The target is a UPF0033 domain-containing protein from Hyphomicrobiales.

Target sequence: MASDPDIVDARGQKCPLPVLRMEKRLEALAPGARLVVLATDPIAKVDIPLHCRQNGHAVTFAQEAGVLRFEIVKNAG

Starting minibinder sequence: STRQGRFYERLKRKFVRIFKEEEGMSQREAERVASKTAFRVLYGIHEENGIPFSEEKVLSGDSDRVYRAIKNWFKENGVYDEYINQ

Computed backbone of the complex, before any changes:
């Protein structure tokens, strides 16, 4: 169902916990599903996009008021 | 040991602690995933700086350019004390 995306709120968590939580949630999602991850640790700016590229997930992010918002699309499997 | 190798070891040590404390991993499992995590973060920083990445060079190389790139990244992003100088 292509409705509202799931959200992983990892604000306040240190690397590598945001990636770990992202991985766990993605395992439960269907291919092509959307996931939003919120993070505040600056390391997430390199960690999350690299993980996504290595696994074929599409990712973009924006930052506002110290919060990183990653929009991820799970690969086709 | 080199400055780069010590930087990697400190980063890995911090990740081991986080995995054990926050995820309940055993020491052995935490070390395995922390090693991969540390290399992943350093790979991303190399990529941002246009520096070819090599695990061997990170562990045993002694390049001022590489060391400054990774150290400056952590300092500029305000995470050096938390992750490296803990």
């Amino acid at each position: 169902m292509a409705s509202d995306p799931d959200i992983v709120d990892a604000r306040g968590q240190k690397c590598p916990l945001p990636v770990l939580r992202m991985e766990k949630r993605l395992e439960a999602l269907a291919p092509g599903a959307r996931l939003v991850v919120l993070a505040t640790d600056p390391i997430a700016k390199v960690d999350i996009p690299l993980h996504c590229r290595q696994n074929g997930h599409a990712v973009t992010f924006a930052q506002e008021a110290g919060v990183l918002r990653f929009e991820i699309v799970k690969n086709a499997g | 040991s080199t400055r780069q190798g010590r930087f990697y070891e400190r980063l890995k040590r911090k990740f081991v602690r986080i995995f054990k404390e926050e995820e309940g991993m055993s020491q052995r499992e935490a070390e395995r995933v922390a090693s991969k995590t540390a290399f992943r973060v350093l790979y991303g920083i190399h990529e941002e700086n246009g520096i070819p990445f090599s695990e061997e060079k990170v562990l045993s190389g002694d390049s001022d350019r590489v060391y400054r790139a990774i150290k400056n990244w952590f300092k500029e992003n305000g995470v050096y004390d938390e992750y490296i100088n803990q």

All structures and binding outcomes here are computed predictions, not measurements.

What happens on changing the starting binder's Lys14 to Asp? The edit is predicted to weaken binding. In helix 1, the lysine sits near the target's own Lys14, which aspartate hardly reaches. The binder's Arg17 now approaches that positive charge, and its Tyr83 loses contact with target Asp41, so the repulsion may simply have moved. The start remains the working design, which only an improved mutant replaces.

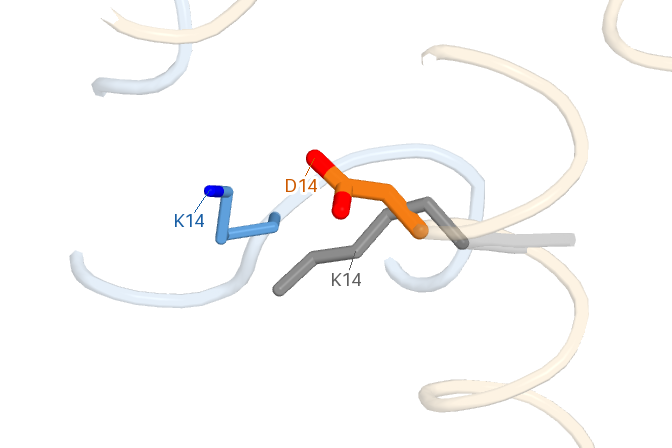
Binder Lys14 to Asp beside target Lys14, with the old side chain gray, the new one orange and the target blue. Throughout, dashed lines are the polar contacts of just the one model drawn; the discussion ignores those that don't recur across predictions.

How does a mutant combining Glu23 to Ala, Glu82 to Gln and Tyr83 to Arg fare? Predicted binding weakens sharply, and the binder cannot be placed reliably. Beforehand, Glu23 rests on target Leu17, Glu82 forms a salt bridge with target Lys14, and Tyr83 hydrogen-bonds to the target's Asp41 and Cys15 backbone. Any of these could matter, and this mutant cannot separate them.

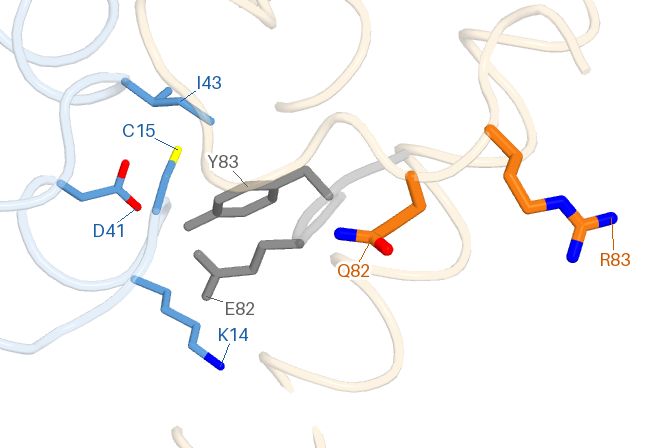
Tyr83 to Arg and Glu82 to Gln, laid onto the earlier pose by target Lys14, Cys15, Asp41 and Ile43.

What about Glu22 to Asn, Trp73 to Tyr and Phe74 to Val? Together they are predicted to weaken binding greatly, leaving no trustworthy pose. In the working design, Glu22 touches target Leu17, while both helix 4 aromatics cover target Ile43 and Trp73 also reaches target Val46. Smaller side chains may leave this hydrophobic patch poorly covered, though no single edit can be blamed.

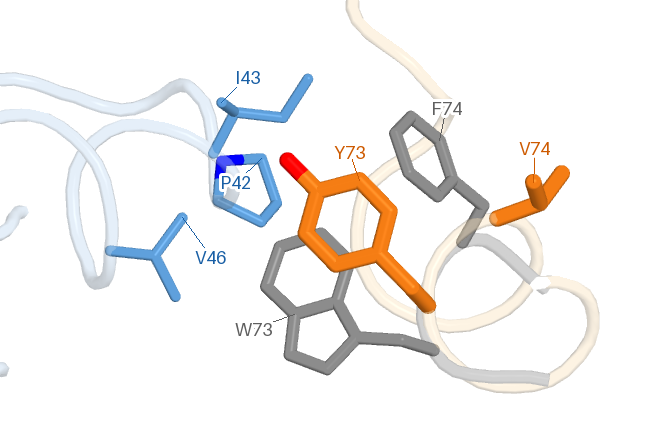
Trp73 to Tyr and Phe74 to Val, laid onto the earlier pose by target Pro42, Ile43 and Val46.

What does Tyr43 to Arg do in the binder's helix 2? It is predicted to strengthen binding substantially. Both side chains lie against target Leu50, and binder Val41 gains a contact with target Asp47. The bulky ring may fit poorly here, although the contacts hardly explain so large an effect. Arg43 enters the working design.

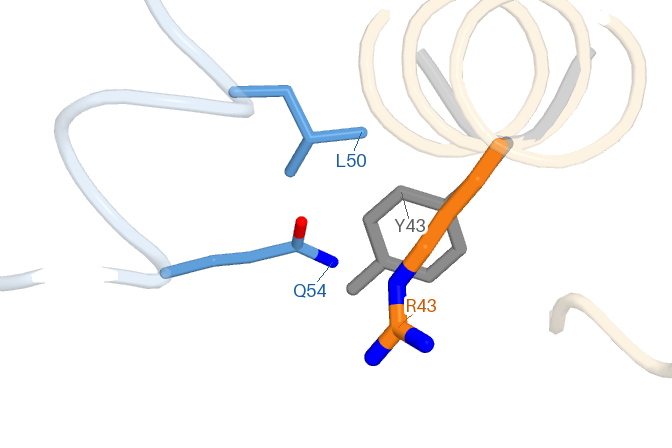
Tyr43 to Arg beside target Leu50 and Gln54.

How does helix 1 respond to Phe15 to Leu? Modelled binding weakens. The ring spans target Cys15 and Pro16, whereas leucine reaches only Cys15. Binder Ile18 and Glu22 also lose target Leu17, suggesting that the ring helps seat this helix.

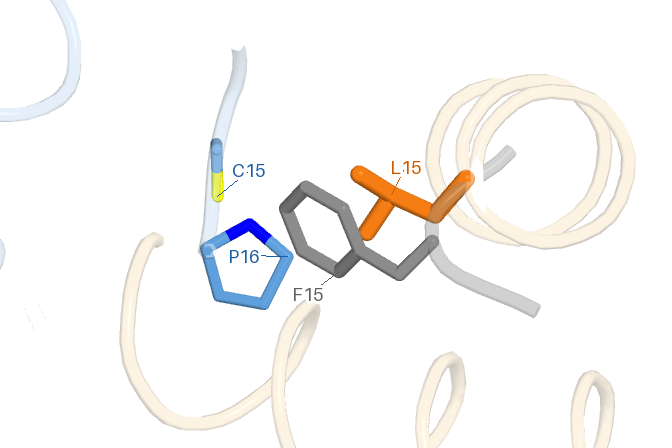
Phe15 to Leu against target Cys15 and Pro16.

What does Glu82 to Gln do alone? Predicted binding stays about the same, and the working design keeps Glu82. Glutamine still lies against target Lys14 but forms no salt bridge, so this charge pair from helix 5 appears to contribute little.

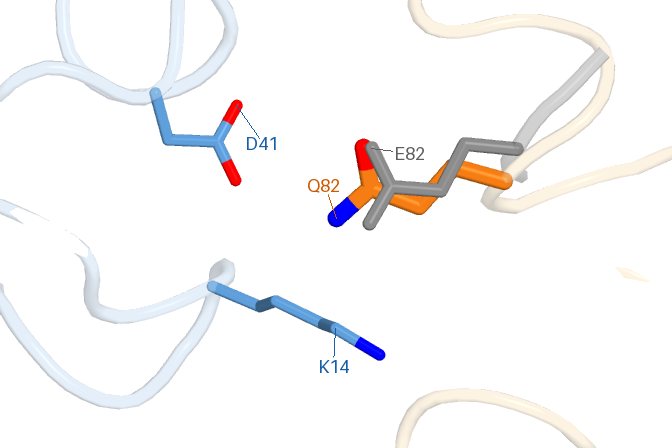
Glu82 to Gln near target Lys14 and Asp41.

What follows from Phe15 to Tyr? The edit is predicted to weaken binding markedly. Tyrosine still meets target Cys15 and Pro16, but other binder residues lose contacts with target Leu17, Leu20 and His51. The added hydroxyl may be hard to accommodate without shifting the binder.

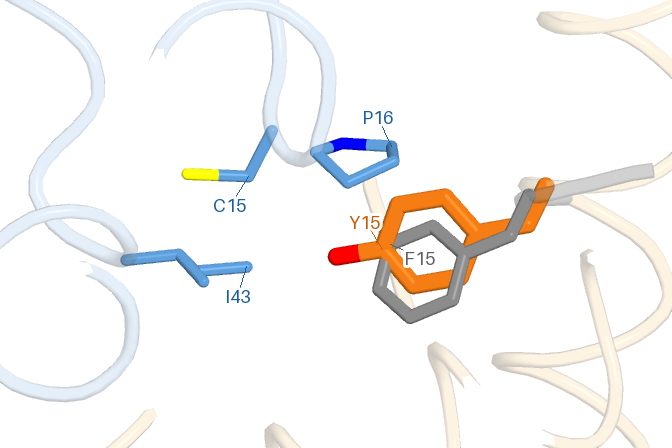
Phe15 to Tyr with target Cys15, Pro16 and Ile43.

How do Arg43 to Gln, Glu48 to Leu and Asp64 to Glu fare together? They are predicted to strengthen binding, and all three join the working design. Gln43 keeps the contact with target Leu50, position 48 only grazes target Val46 before and after, and position 64 has no lasting target contact. These contacts do not reveal which edit helps.

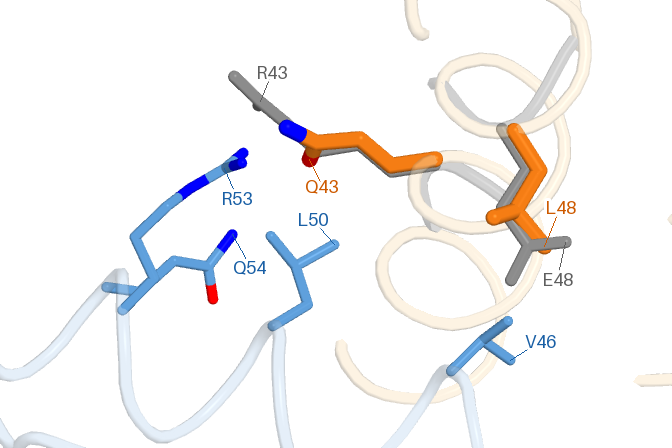
Arg43 to Gln and Glu48 to Leu near target Val46, Leu50, Arg53 and Gln54.

What does Phe15 to Leu do in this new background? Predicted binding becomes much weaker. Leucine again misses target Pro16, and binder Ile18, Glu23 and Arg40 lose target Leu17, Leu20 and His51, respectively. Being hydrophobic does not seem to be enough at this position.

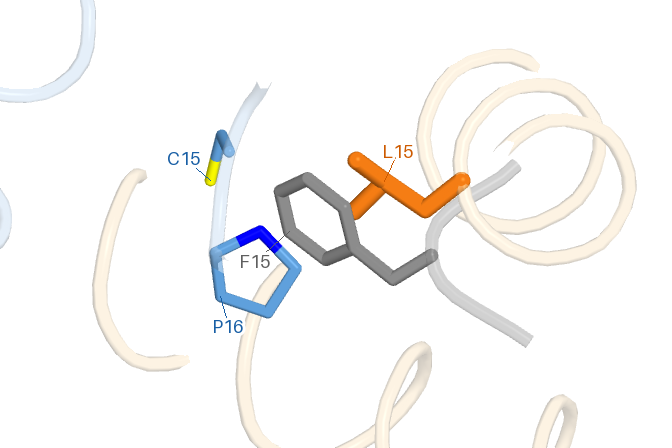
Phe15 to Leu beside target Cys15 and Pro16.

And Glu64 to Asp, in helix 4? Computed binding is essentially unchanged, so Glu64 stays. Neither acid makes a steady contact with the target. Since this undoes one of the three combined edits, their benefit probably comes from position 43, position 48 or both.

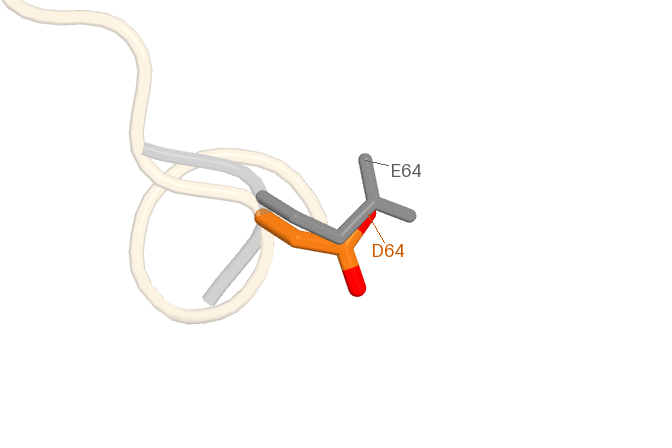
Glu64 to Asp, with no target residue close enough to draw.

What is the effect of Gln43 to Arg? Restoring arginine is predicted to weaken binding, which gives glutamine some credit for the earlier gain. Both touch target Leu50, and new contacts from binder Ile45 and Leu48 to target Val46 do not compensate. A neutral amide may suit the neighborhood of target Arg53 better than another positive charge.

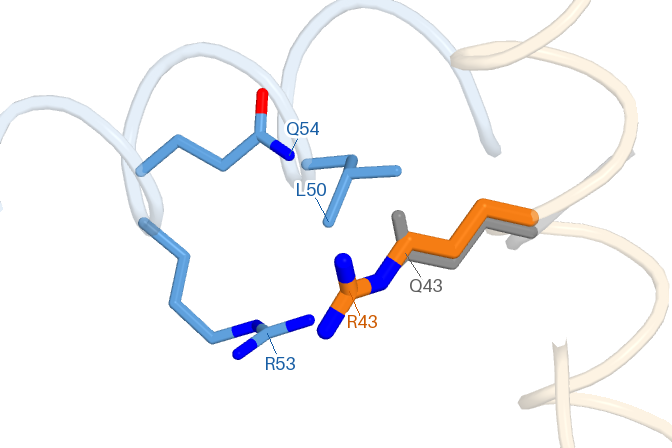
Gln43 to Arg near target Leu50, Arg53 and Gln54.

How does Gln43 to Lys compare with the working design? It is expected to weaken binding severely. The contact with target Leu50 survives, so positive charge near target Arg53 is again a plausible cost. The contacts do not show why the loss is larger with lysine than with arginine.

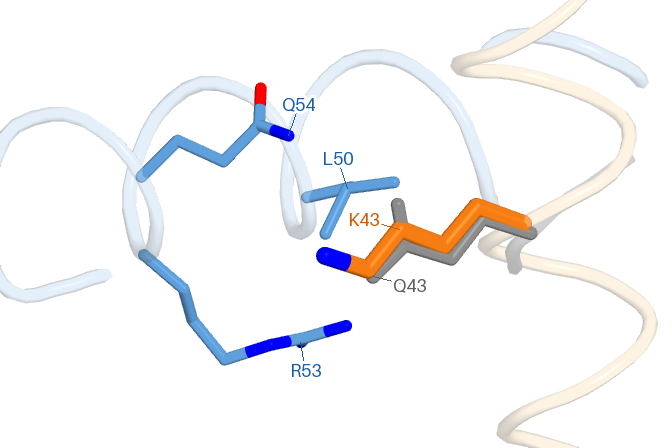
Gln43 to Lys near target Leu50, Arg53 and Gln54.

What comes of Glu47 to Tyr, one turn along the binder's helix 2? Predicted binding weakens considerably. Glutamate forms a salt bridge with target Arg53, while tyrosine simply leans on that arginine and on target Leu50. Binder contacts with target Leu17, Leu20 and His51 also drop away. Ring packing appears to be a poor substitute for this charge pair.

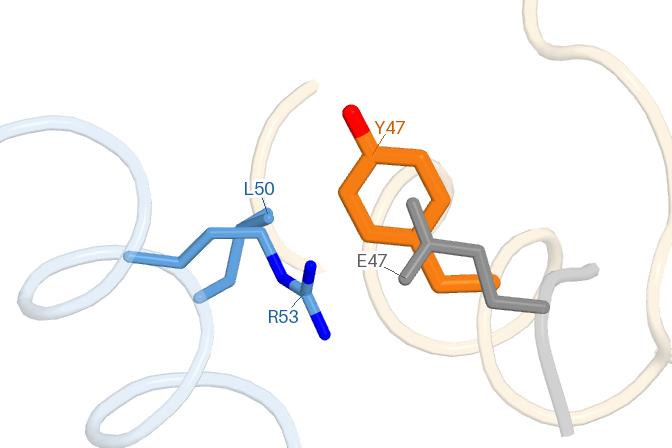
Glu47 to Tyr against target Leu50 and Arg53.

How does the Phe15 to Ile mutant fare? Its modelled binding is far weaker. Isoleucine keeps target Pro16 but loses Cys15, the reverse of leucine. Of the residues tried, only phenylalanine spans both without adding a polar group, which may explain the preference for it.

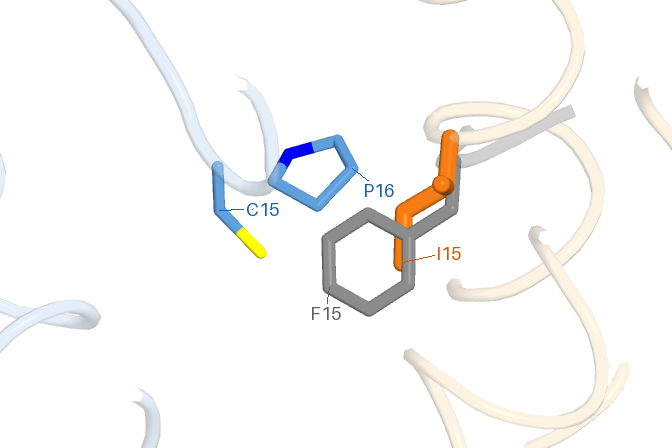
Phe15 to Ile beside target Cys15 and Pro16.

What happens with Asn77 to Thr in helix 4? This edit is predicted to weaken binding. Threonine retains the packing against target Pro42 but loses the hydrogen bond to target Lys45, probably because its hydroxyl cannot reach as far as asparagine's amide.

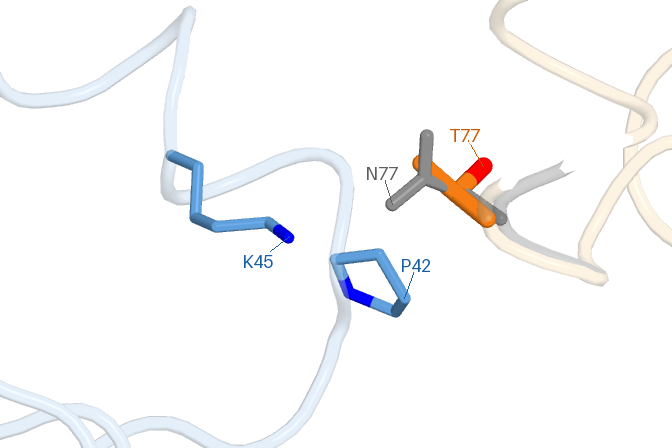
Asn77 to Thr with target Pro42 and Lys45.

How does helix 2 take Arg40 to His? Predicted binding weakens steeply. Histidine still touches target Leu50 and His51, but the salt bridge to target Asp47 gives way to hydrogen bonds with Asp47 and Gln54. Binder Phe74 also loses target Ile43. A shorter, mostly neutral side chain seems unable to replace arginine opposite the acid.

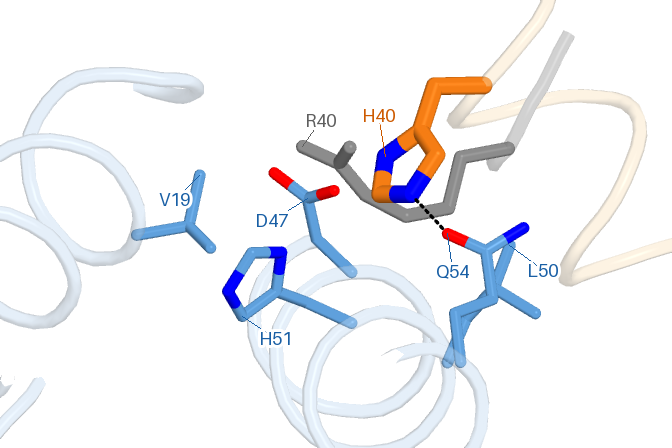
Arg40 to His among target Val19, Asp47, Leu50, His51 and Gln54.

What about Gly44 to Ile in the same helix? It is predicted to weaken binding greatly. Glycine only brushes target Val46 and Leu50, whereas isoleucine presses against both, and binder Val41 loses target Asp47. The added bulk may hold the two proteins apart where they otherwise approach closely.

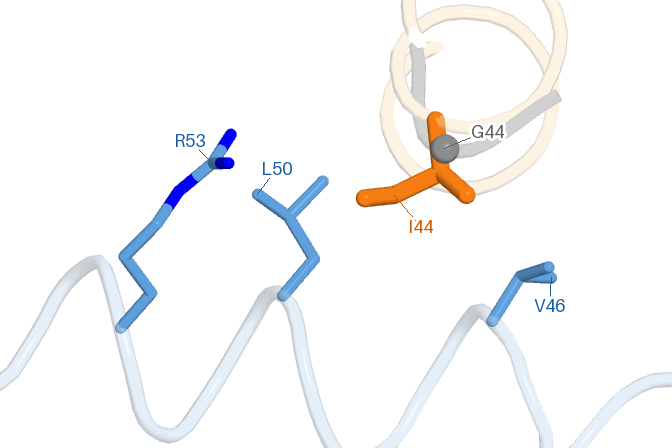
Gly44 to Ile facing target Val46, Leu50 and Arg53.

What does Phe19 to Leu do in helix 1? The edit is predicted to strengthen binding and is kept. Phenylalanine touches target Pro16 and Leu20, while leucine touches only Pro16, and contacts elsewhere with target Leu20, Ile43 and Asp47 are lost too. The smaller side chain may fit with less strain, but the contacts themselves do not explain the gain.

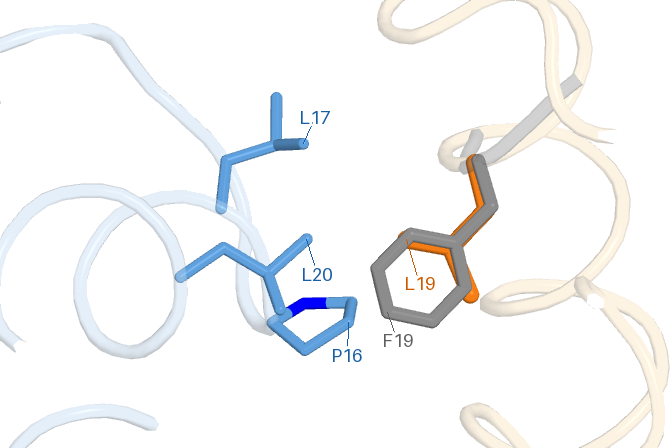
Phe19 to Leu beside target Pro16, Leu17 and Leu20.

This mutant is the best design of the series, with predicted binding far stronger than that of the start. It carries Phe19 to Leu, Tyr43 to Gln, Glu48 to Leu and Asp64 to Glu.

Final sequence: STRQGRFYERLKRKFVRILKEEEGMSQREAERVASKTAFRVLQGIHELNGIPFSEEKVLSGDSERVYRAIKNWFKENGVYDEYINQ

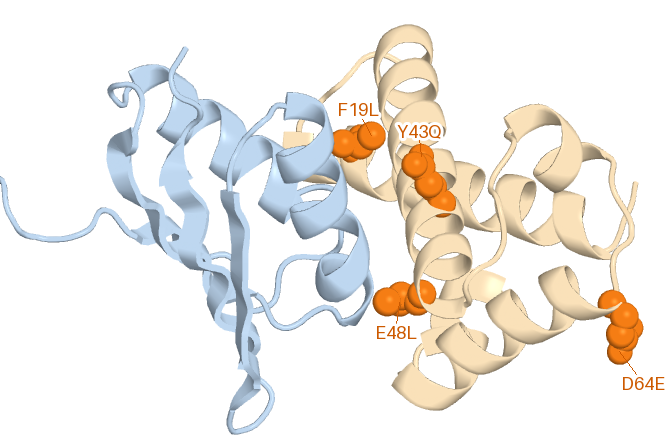
The final complex, with the target pale blue, the binder pale orange and side chains that differ from the start as orange spheres.

Against this target, the predictions favor a binder whose helix 1 covers the target's Cys15 and Pro16 loop with closely fitted hydrophobic side chains: phenylalanine at 15 and leucine at 19. On helix 2 they favor complementary charges, with Arg40 facing target Asp47 and Glu47 facing target Arg53. Between these, neutral Gln43 lies on target Leu50 and Gly44 leaves room for a close approach.

Further along the binder, the predictions favor Asn77 for its reach to target Lys45. The aromatics Trp73, Phe74 and Tyr83 gather around target Ile43 and look worth keeping, although they are only edited in combinations. The charge at binder position 82 and the choice of acid at 64 matter little, and the contribution of Leu48 is unresolved. The choices predicted to cost binding include aspartate at 14, tyrosine or a branched aliphatic residue at 15, tyrosine or a positive charge at 43, bulk at 44, and replacements that break either salt bridge on helix 2.